A nanobody against a Pseudomonas cytoplasmic protein

The binder covers a surface formed by the target's first helix, the end of a later helix and neighbouring loops, where aromatic rings and a proline lie among glutamates. The target is a cytoplasmic protein from Pseudomonas, or possibly one domain of it, and the binder is a 113-residue nanobody. All structures and binding effects described here come from computation, not from measurement.

Target sequence: MNHFDTELEKSLKTDNIHYERLPKKDEENLINKIQQKITFSGSQINWKILQNATDLSHIDKSLAFSEISEKLNSLGVQRVIFLGDSAIEYAYSIAIADLRRALDIFAEFPQHTYIFPEQLHWIACLAFEGHIDYADLPYDEA

Starting nanobody: QVQLQESGGGLVQPGGSLRLSCAASGTSSGLKAMGWYRQAPGKERELVASILKSDRKYYAESVEGRFTISRDNVKNTLYLQMNSLKPEDTAMYYCRDEYTKSWGQGTQVTVSS

This is the structural model for those sequences.
Amino acid sequence: MNHFDTELEKSLKTDNIHYERLPKKDEENLINKIQQKITFSGSQINWKILQNATDLSHIDKSLAFSEISEKLNSLGVQRVIFLGDSAIEYAYSIAIADLRRALDIFAEFPQHTYIFPEQLHWIACLAFEGHIDYADLPYDEA
Amino acid sequence: QVQLQESGGGLVQPGGSLRLSCAASGTSSGLKAMGWYRQAPGKERELVASILKSDRKYYAESVEGRFTISRDNVKNTLYLQMNSLKPEDTAMYYCRDEYTKSWGQGTQVTVSS
Repeated sequence: MNHFDTELEKSLKTDNIHYERLPKKDEENLINKIQQKITFSGSQINWKILQNATDLSHIDKSLAFSEISEKLNSLGVQRVIFLGDSAIEYAYSIAIADLRRALDIFAEFPQHTYIFPEQLHWIACLAFEGHIDYADLPYDEA
Repeated sequence: QVQLQESGGGLVQPGGSLRLSCAASGTSSGLKAMGWYRQAPGKERELVASILKSDRKYYAESVEGRFTISRDNVKNTLYLQMNSLKPEDTAMYYCRDEYTKSWGQGTQVTVSS
């Protein structure tokens, strides 16, 4: 486990955030599912082709995080996955009650952070440079 | 591209202090996530301290309580205050921009009688 994961877990524990570090196999499966559902333009999600794509980069960060939290709560999920593309090695499952505080913590790390429910029918990205976007994703066919 | 230049290394006796500096250029956004690393001869480069965007700091167990990382975004400079130095702190010290993954060229710290 690299030092960024160690720093992250210290911060989560200090704030009493309930989290699970996912096994690497589960993370690999999530990454594969993302790659199958999402088209990338270089290192960024191609937001323009996704349904209900919303750019929050122009509003206050606190309000953007509150909107992301409201959207995820409206999905009725109990846990949310946080997945980084660089500094943080592992994916983490965070209890929905702790979501707003977890957003502040993850946003500090030198990476893009993807945030989604396990079924991956919605996704947000917090870019390290400050861009914040979210969109709906298609449901899996039975 | 971010360019990093370390300074402030030197020879010091055990128990002494040094302050390392890392001057950054080529960034319009200031210093955000930064780290200090060190490499002793024949060993792998290891993290010494890191500082995140919010000023949250992390230290390797071997230096906690003795070293302090800080930054000055007016001067675009990262610092490492090293107190109570020990012979095992002898190494080449590097700063790193953790987002761009850019390294400085290093500054030597030698702790010896």

Residues are numbered sequentially along each chain, not by an antibody scheme. Every change is made in the binder, and each trial is compared with the working design, the best one so far.

1. What does S to K at position 50 do? This CDR2 serine only grazes the target's H3. Result: Predicted binding is greatly reduced. The variant has no reliable placement on the target, possibly because a long lysine does not fit the space beside H3.

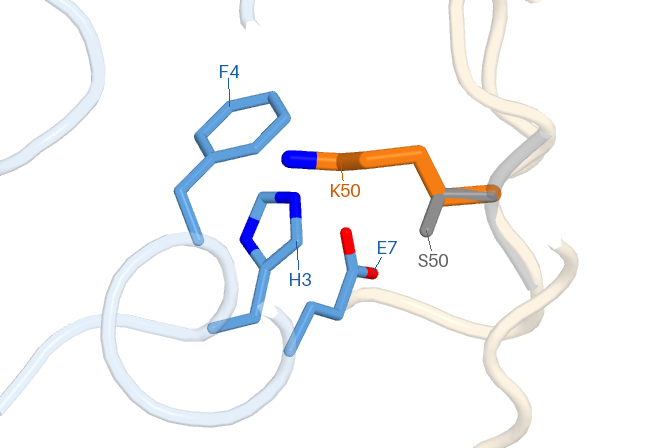
S to K at position 50, overlaid on the earlier pose near H3, F4 and E7, with the old side chain gray, the new one orange and target residues blue. Here and below, any dashes link polar atoms that lie close in one sampled model; the description keeps to bonds found in a majority of the models.

2. How does S to F at position 29 fare? The serine, in CDR1, has no steady contact with the target. Result: The change is predicted to be strongly deleterious, and no dependable binding arrangement emerges. The contacts do not explain this, though a bulky ring might alter the loop's shape.

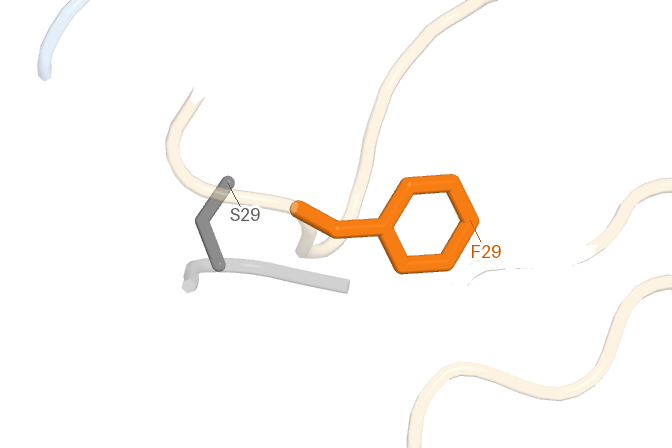
S to F at position 29, with no target residue close enough to be drawn.

3. What follows from K to F at position 53? This CDR2 lysine lies against the target's E108 and F128 and hydrogen bonds to the backbone of A107 and F128. Result: Predicted binding is reduced, and the variant's position is uncertain. A phenylalanine side chain cannot donate hydrogen bonds, which may account for the loss.

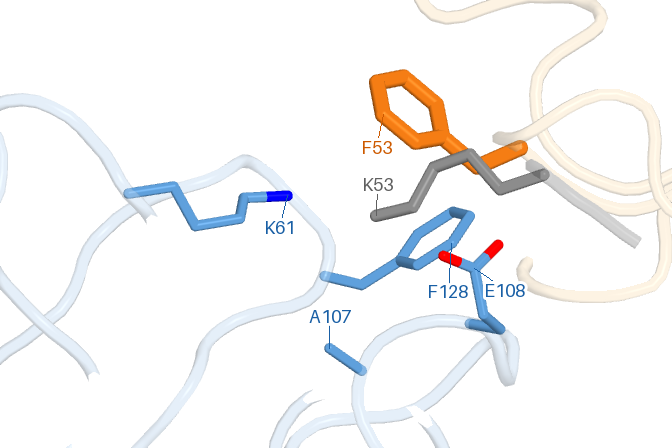
K to F at position 53, with target residues K61, A107, E108 and F128.

4. What happens with S to D at position 50, S to N at position 54 and R to K at position 56? In CDR2, S50 grazes the target's H3, S54 touches and hydrogen bonds to E108, and R56 forms a hydrogen bond to S11 and a salt bridge with E108. Result: Predicted binding is greatly improved, and this becomes the working design. D50 hydrogen bonds to H3 and rests against E7 despite their like charges, while the binder's framework Y37 gains its own hydrogen bond to H3. N54 bonds to E108, now through backbone as well, and K56 only brushes E108. Better anchoring of H3 may outweigh the lost salt bridge, but no single change can be credited.

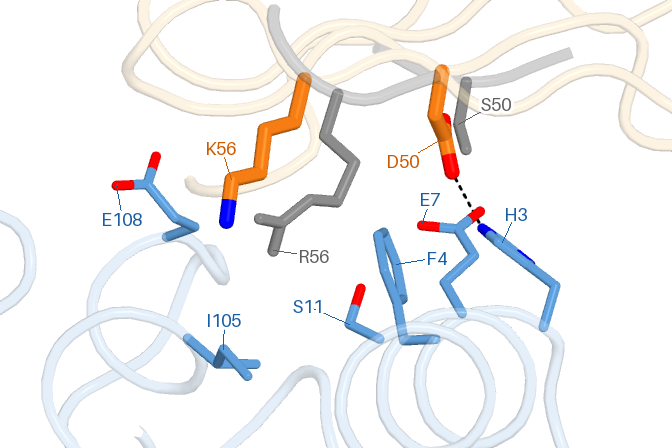
S to D at position 50 and R to K at position 56, with target residues including H3, E7, S11 and E108.

5. What is the effect of L to K at position 52? This CDR2 leucine nestles against the target's E108 and F109. Result: A large reduction in binding is predicted. K52 keeps both contacts and adds a salt bridge with the target's E7, but the binder's Y37 and D50 lose their hydrogen bonds to H3, and D50 leaves E7. The new charge pair seems to come at the cost of the neighbouring fit.

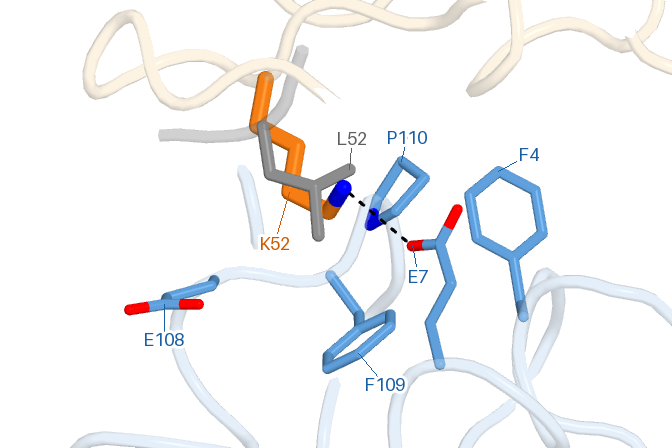
L to K at position 52, with target residues including E7, E108 and F109.

6. Does K to N at position 32 matter? The CDR1 lysine rests on the target's F128. Result: The change is predicted to be deleterious. N32 still touches F128, so the contacts offer no clear explanation.

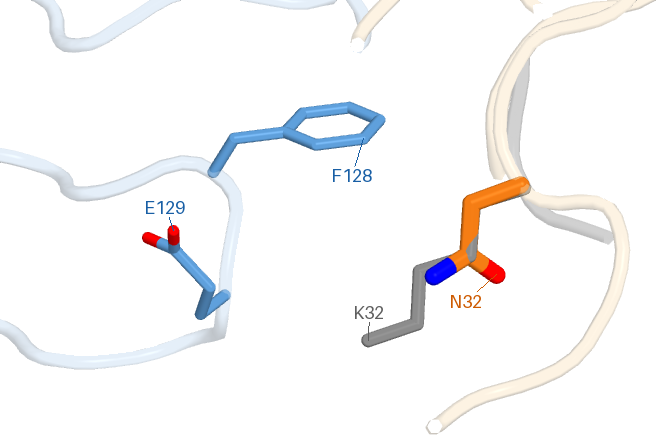
K to N at position 32, with target residues F128 and E129.

7. How do N to Y at position 54, E to G at position 98 and Y to N at position 99 act together? N54 hydrogen bonds to the target's E108. In CDR3, E98 touches F4 and P110, while Y99 lies against P110, F128 and E129 and hydrogen bonds to E129. Result: Predicted binding is sharply reduced, with no trustworthy model of the complex. Shrinking both CDR3 side chains probably removes much of the cover over P110, although the change at position 54 may contribute.

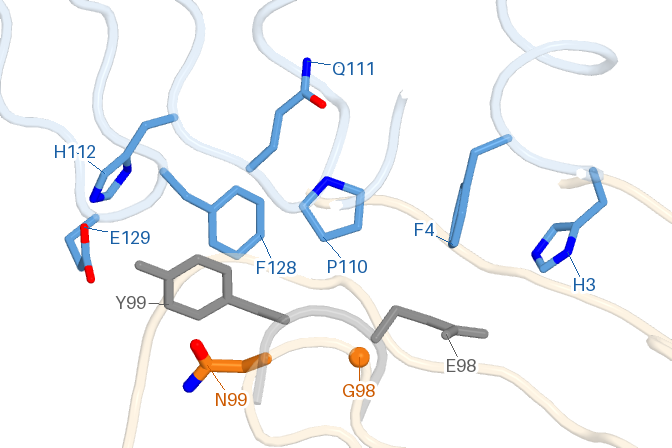
Y to N at position 99 and E to G at position 98, overlaid on the earlier pose near target residues including F4, P110, F128 and E129.

8. What about L to P at position 52? The leucine contacts the target's E108 and F109. Result: This is predicted to be highly deleterious, and the binder finds no convincing position. Proline has less reach and constrains the backbone, either of which could spoil the fit against F109.

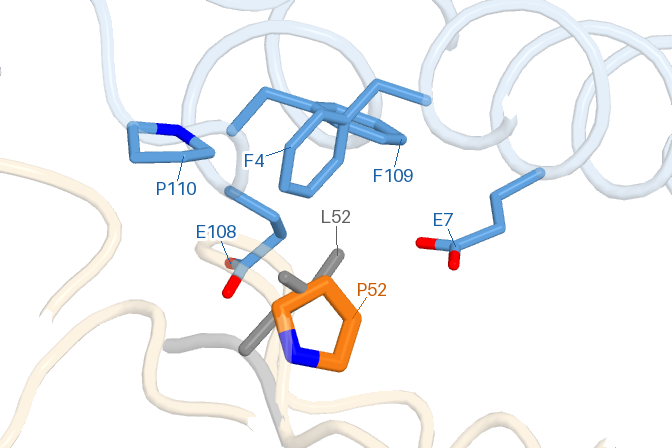
L to P at position 52, overlaid on the earlier pose near target residues including E108, F109 and P110.

9. What comes of D to L at position 50, L to R at position 52 and Y to S at position 58? D50 hydrogen bonds to the target's H3, L52 touches E108 and F109, and both D50 and Y58 lie against E7. Result: Predicted binding is reduced by a wide margin, and the docking is unresolved. Losing the bond to H3, the leucine's fit or the tyrosine's broad surface could each be responsible.

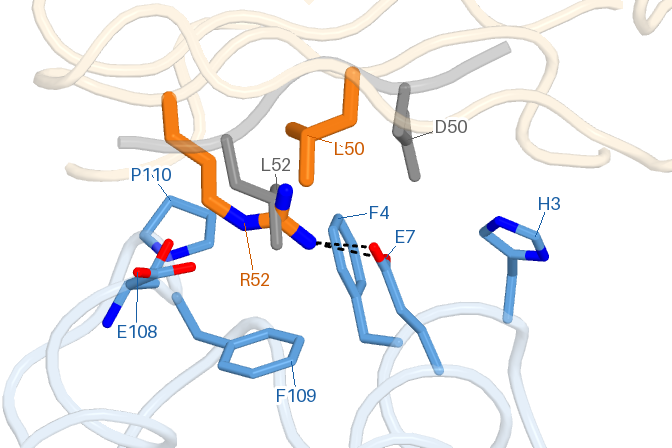
L to R at position 52 and D to L at position 50, with target residues including H3, E7, E108 and F109.

10. How does the design respond to K to M at position 53, N to D at position 54 and Y to F at position 99? K53 now sits near the target's like-charged K61, touches E108 and F128, and bonds to the F128 backbone. N54 bonds to E108, and Y99 covers P110 and F128 and bonds to E129. Result: The combination is predicted to be strongly deleterious and gives no reliable complex. It removes the lysine's amino group and the tyrosine's hydroxyl and puts an acid near E108, all plausible costs that cannot be separated here.

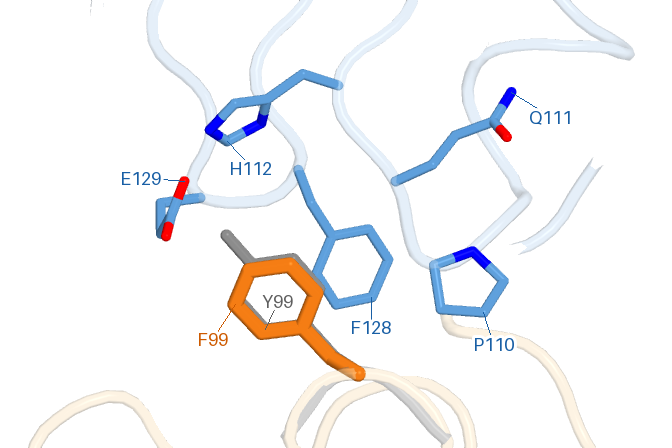
Y to F at position 99, overlaid on the earlier pose near target residues including P110, F128 and E129.

11. What does Y to W at position 99 bring? The tyrosine fits against the target's P110, F128 and E129, hydrogen bonding to the last. Result: Predicted binding is much reduced, and the placement becomes doubtful. Being aromatic is apparently not enough, perhaps because tryptophan is bulkier and lacks the hydroxyl.

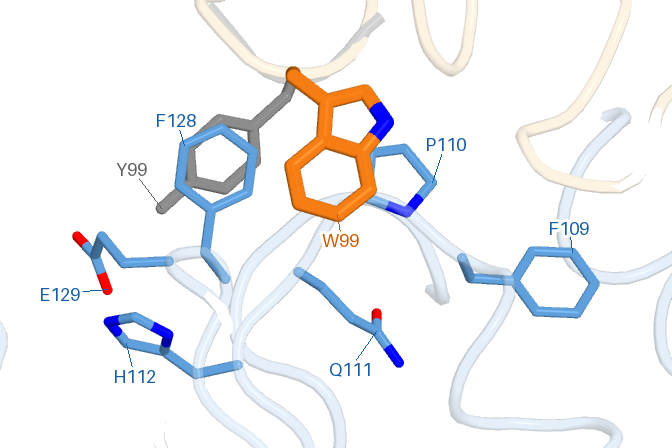
Y to W at position 99, with target residues including P110, H112, F128 and E129.

12. Where do K to L at position 53, Y to R at position 58 and Y to M at position 99 lead? K53 touches the target's E108 and bonds to the F128 backbone, Y58 leans on E7, and Y99 contacts P110, F128 and E129. Result: Together they are predicted to be severely deleterious, leaving no settled binding position. Leucine and methionine cannot reproduce the old side chains' hydrogen bonds, a likely factor, though the loss of the ring at position 58 may also count.

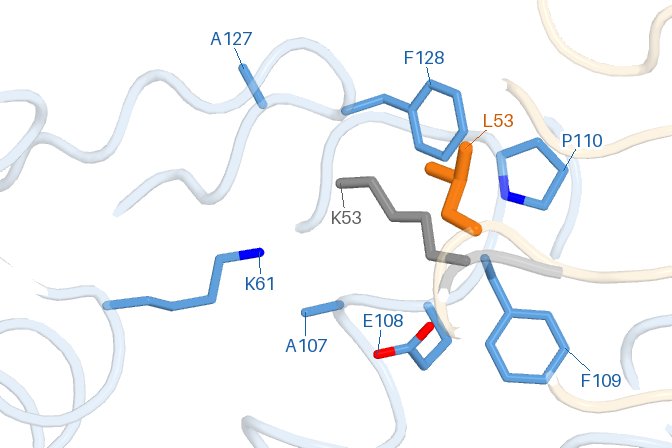
K to L at position 53, overlaid on the earlier pose near target residues including K61, A107, E108 and F128.

13. What happens with L to V at position 52? The leucine sits against the target's E108 and F109. Result: Predicted binding is greatly reduced, and no credible arrangement is found. Valine is also hydrophobic but is shorter and branches nearer the backbone. Taken with the other replacements here, this suggests that leucine's particular shape matters.

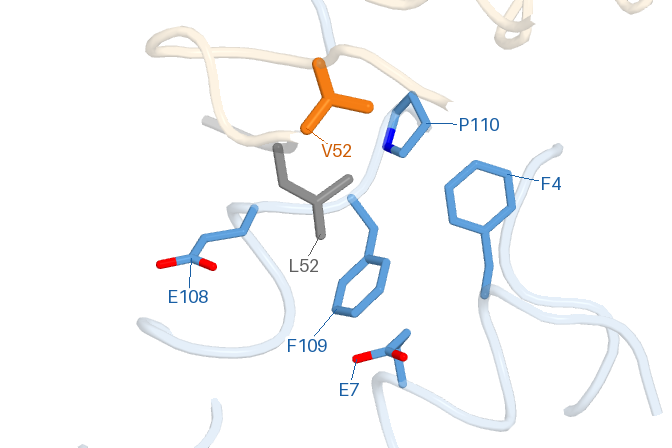
L to V at position 52, with target residues including E108, F109 and P110.

14. How does K to D at position 32 turn out? The lysine lies against the target's F128. Result: The change is predicted to be beneficial and joins the working design. D32 keeps the F128 contact, while the binder's N54 eases away from E108. The contacts do not explain the gain. Simply shortening the side chain or removing its positive charge seems insufficient, since asparagine does both and fares worse than lysine.

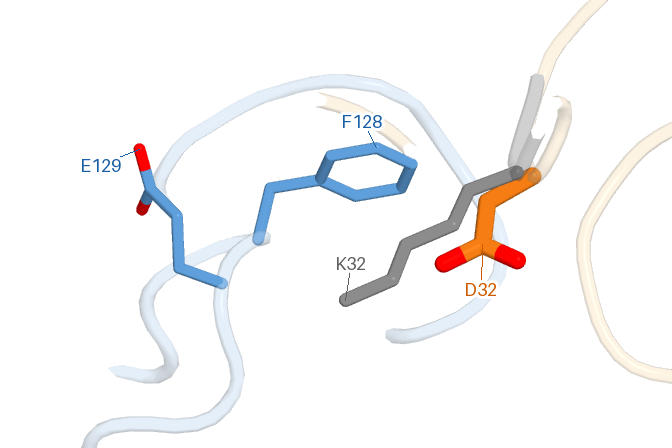
K to D at position 32, with target residues F128 and E129.

15. What is the effect of A to P at position 33, N to D at position 54 and Y to L at position 99? A33, in CDR1, touches the target's P110 and F128, N54 now just skims E108, and Y99 covers P110 and F128 and bonds to E129. Result: Predicted binding is heavily reduced, and the complex cannot be modelled with confidence. Losing the tyrosine is a plausible cause, but proline could also distort CDR1 and aspartate could repel E108.

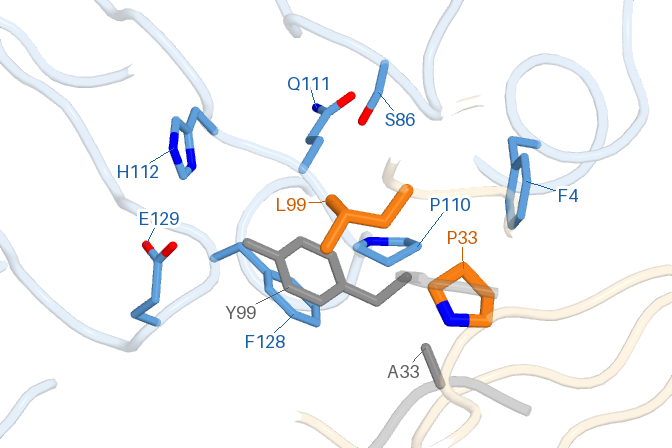
Y to L at position 99 and A to P at position 33, with target residues including F4, P110, F128 and E129.

The best design overall is the one from trial 14, which carries D32, D50, N54 and K56. Its predicted binding is greatly improved over the start, and its interface is modelled with moderate confidence.

Final nanobody: QVQLQESGGGLVQPGGSLRLSCAASGTSSGLDAMGWYRQAPGKERELVADILKNDKKYYAESVEGRFTISRDNVKNTLYLQMNSLKPEDTAMYYCRDEYTKSWGQGTQVTVSS

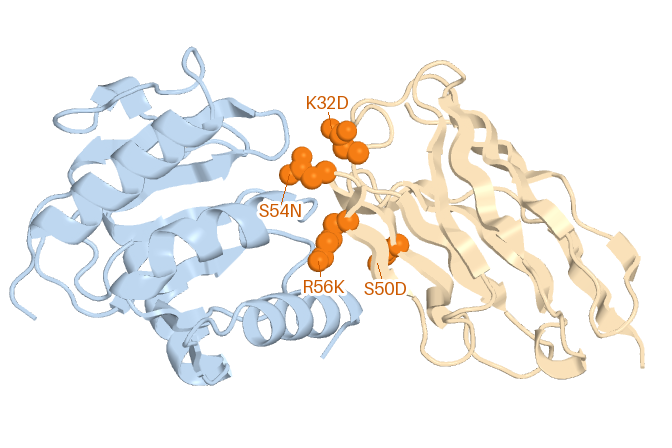
The whole final complex, with the target pale blue, the binder pale orange and side chains that differ from the start shown as orange spheres.

What does this target want from a binder? Around the target's F109, P110 and F128, the predictions favor closely fitted side chains: leucine at binder position 52 against F109, a hydrogen-bonding lysine at 53 reaching the F128 backbone, and tyrosine at 99 covering P110 and F128 while bonding to E129. Aspartate is the best residue tried at 32, for unclear reasons. The binder's A33 and E98 complete the cover over P110, and its K101 bonds to the target's S86, though none is tested alone.

Along the target's first helix, the predictions favor polar partners for H3, supplied by the binder's D50 and Y37, with L47 alongside. The binder's Y58 touches E7 and F109 and bonds to S11. The support for D50 comes only as a set with N54 and K56, which lie near the target's E108.

The predictions disfavor lysine at binder position 50, phenylalanine at 29 or 53, asparagine at 32, and every replacement tried at 52 and 99. They also caution against adding positive charge merely because the surface is acidic, since a new salt bridge can come at the expense of the surrounding contacts.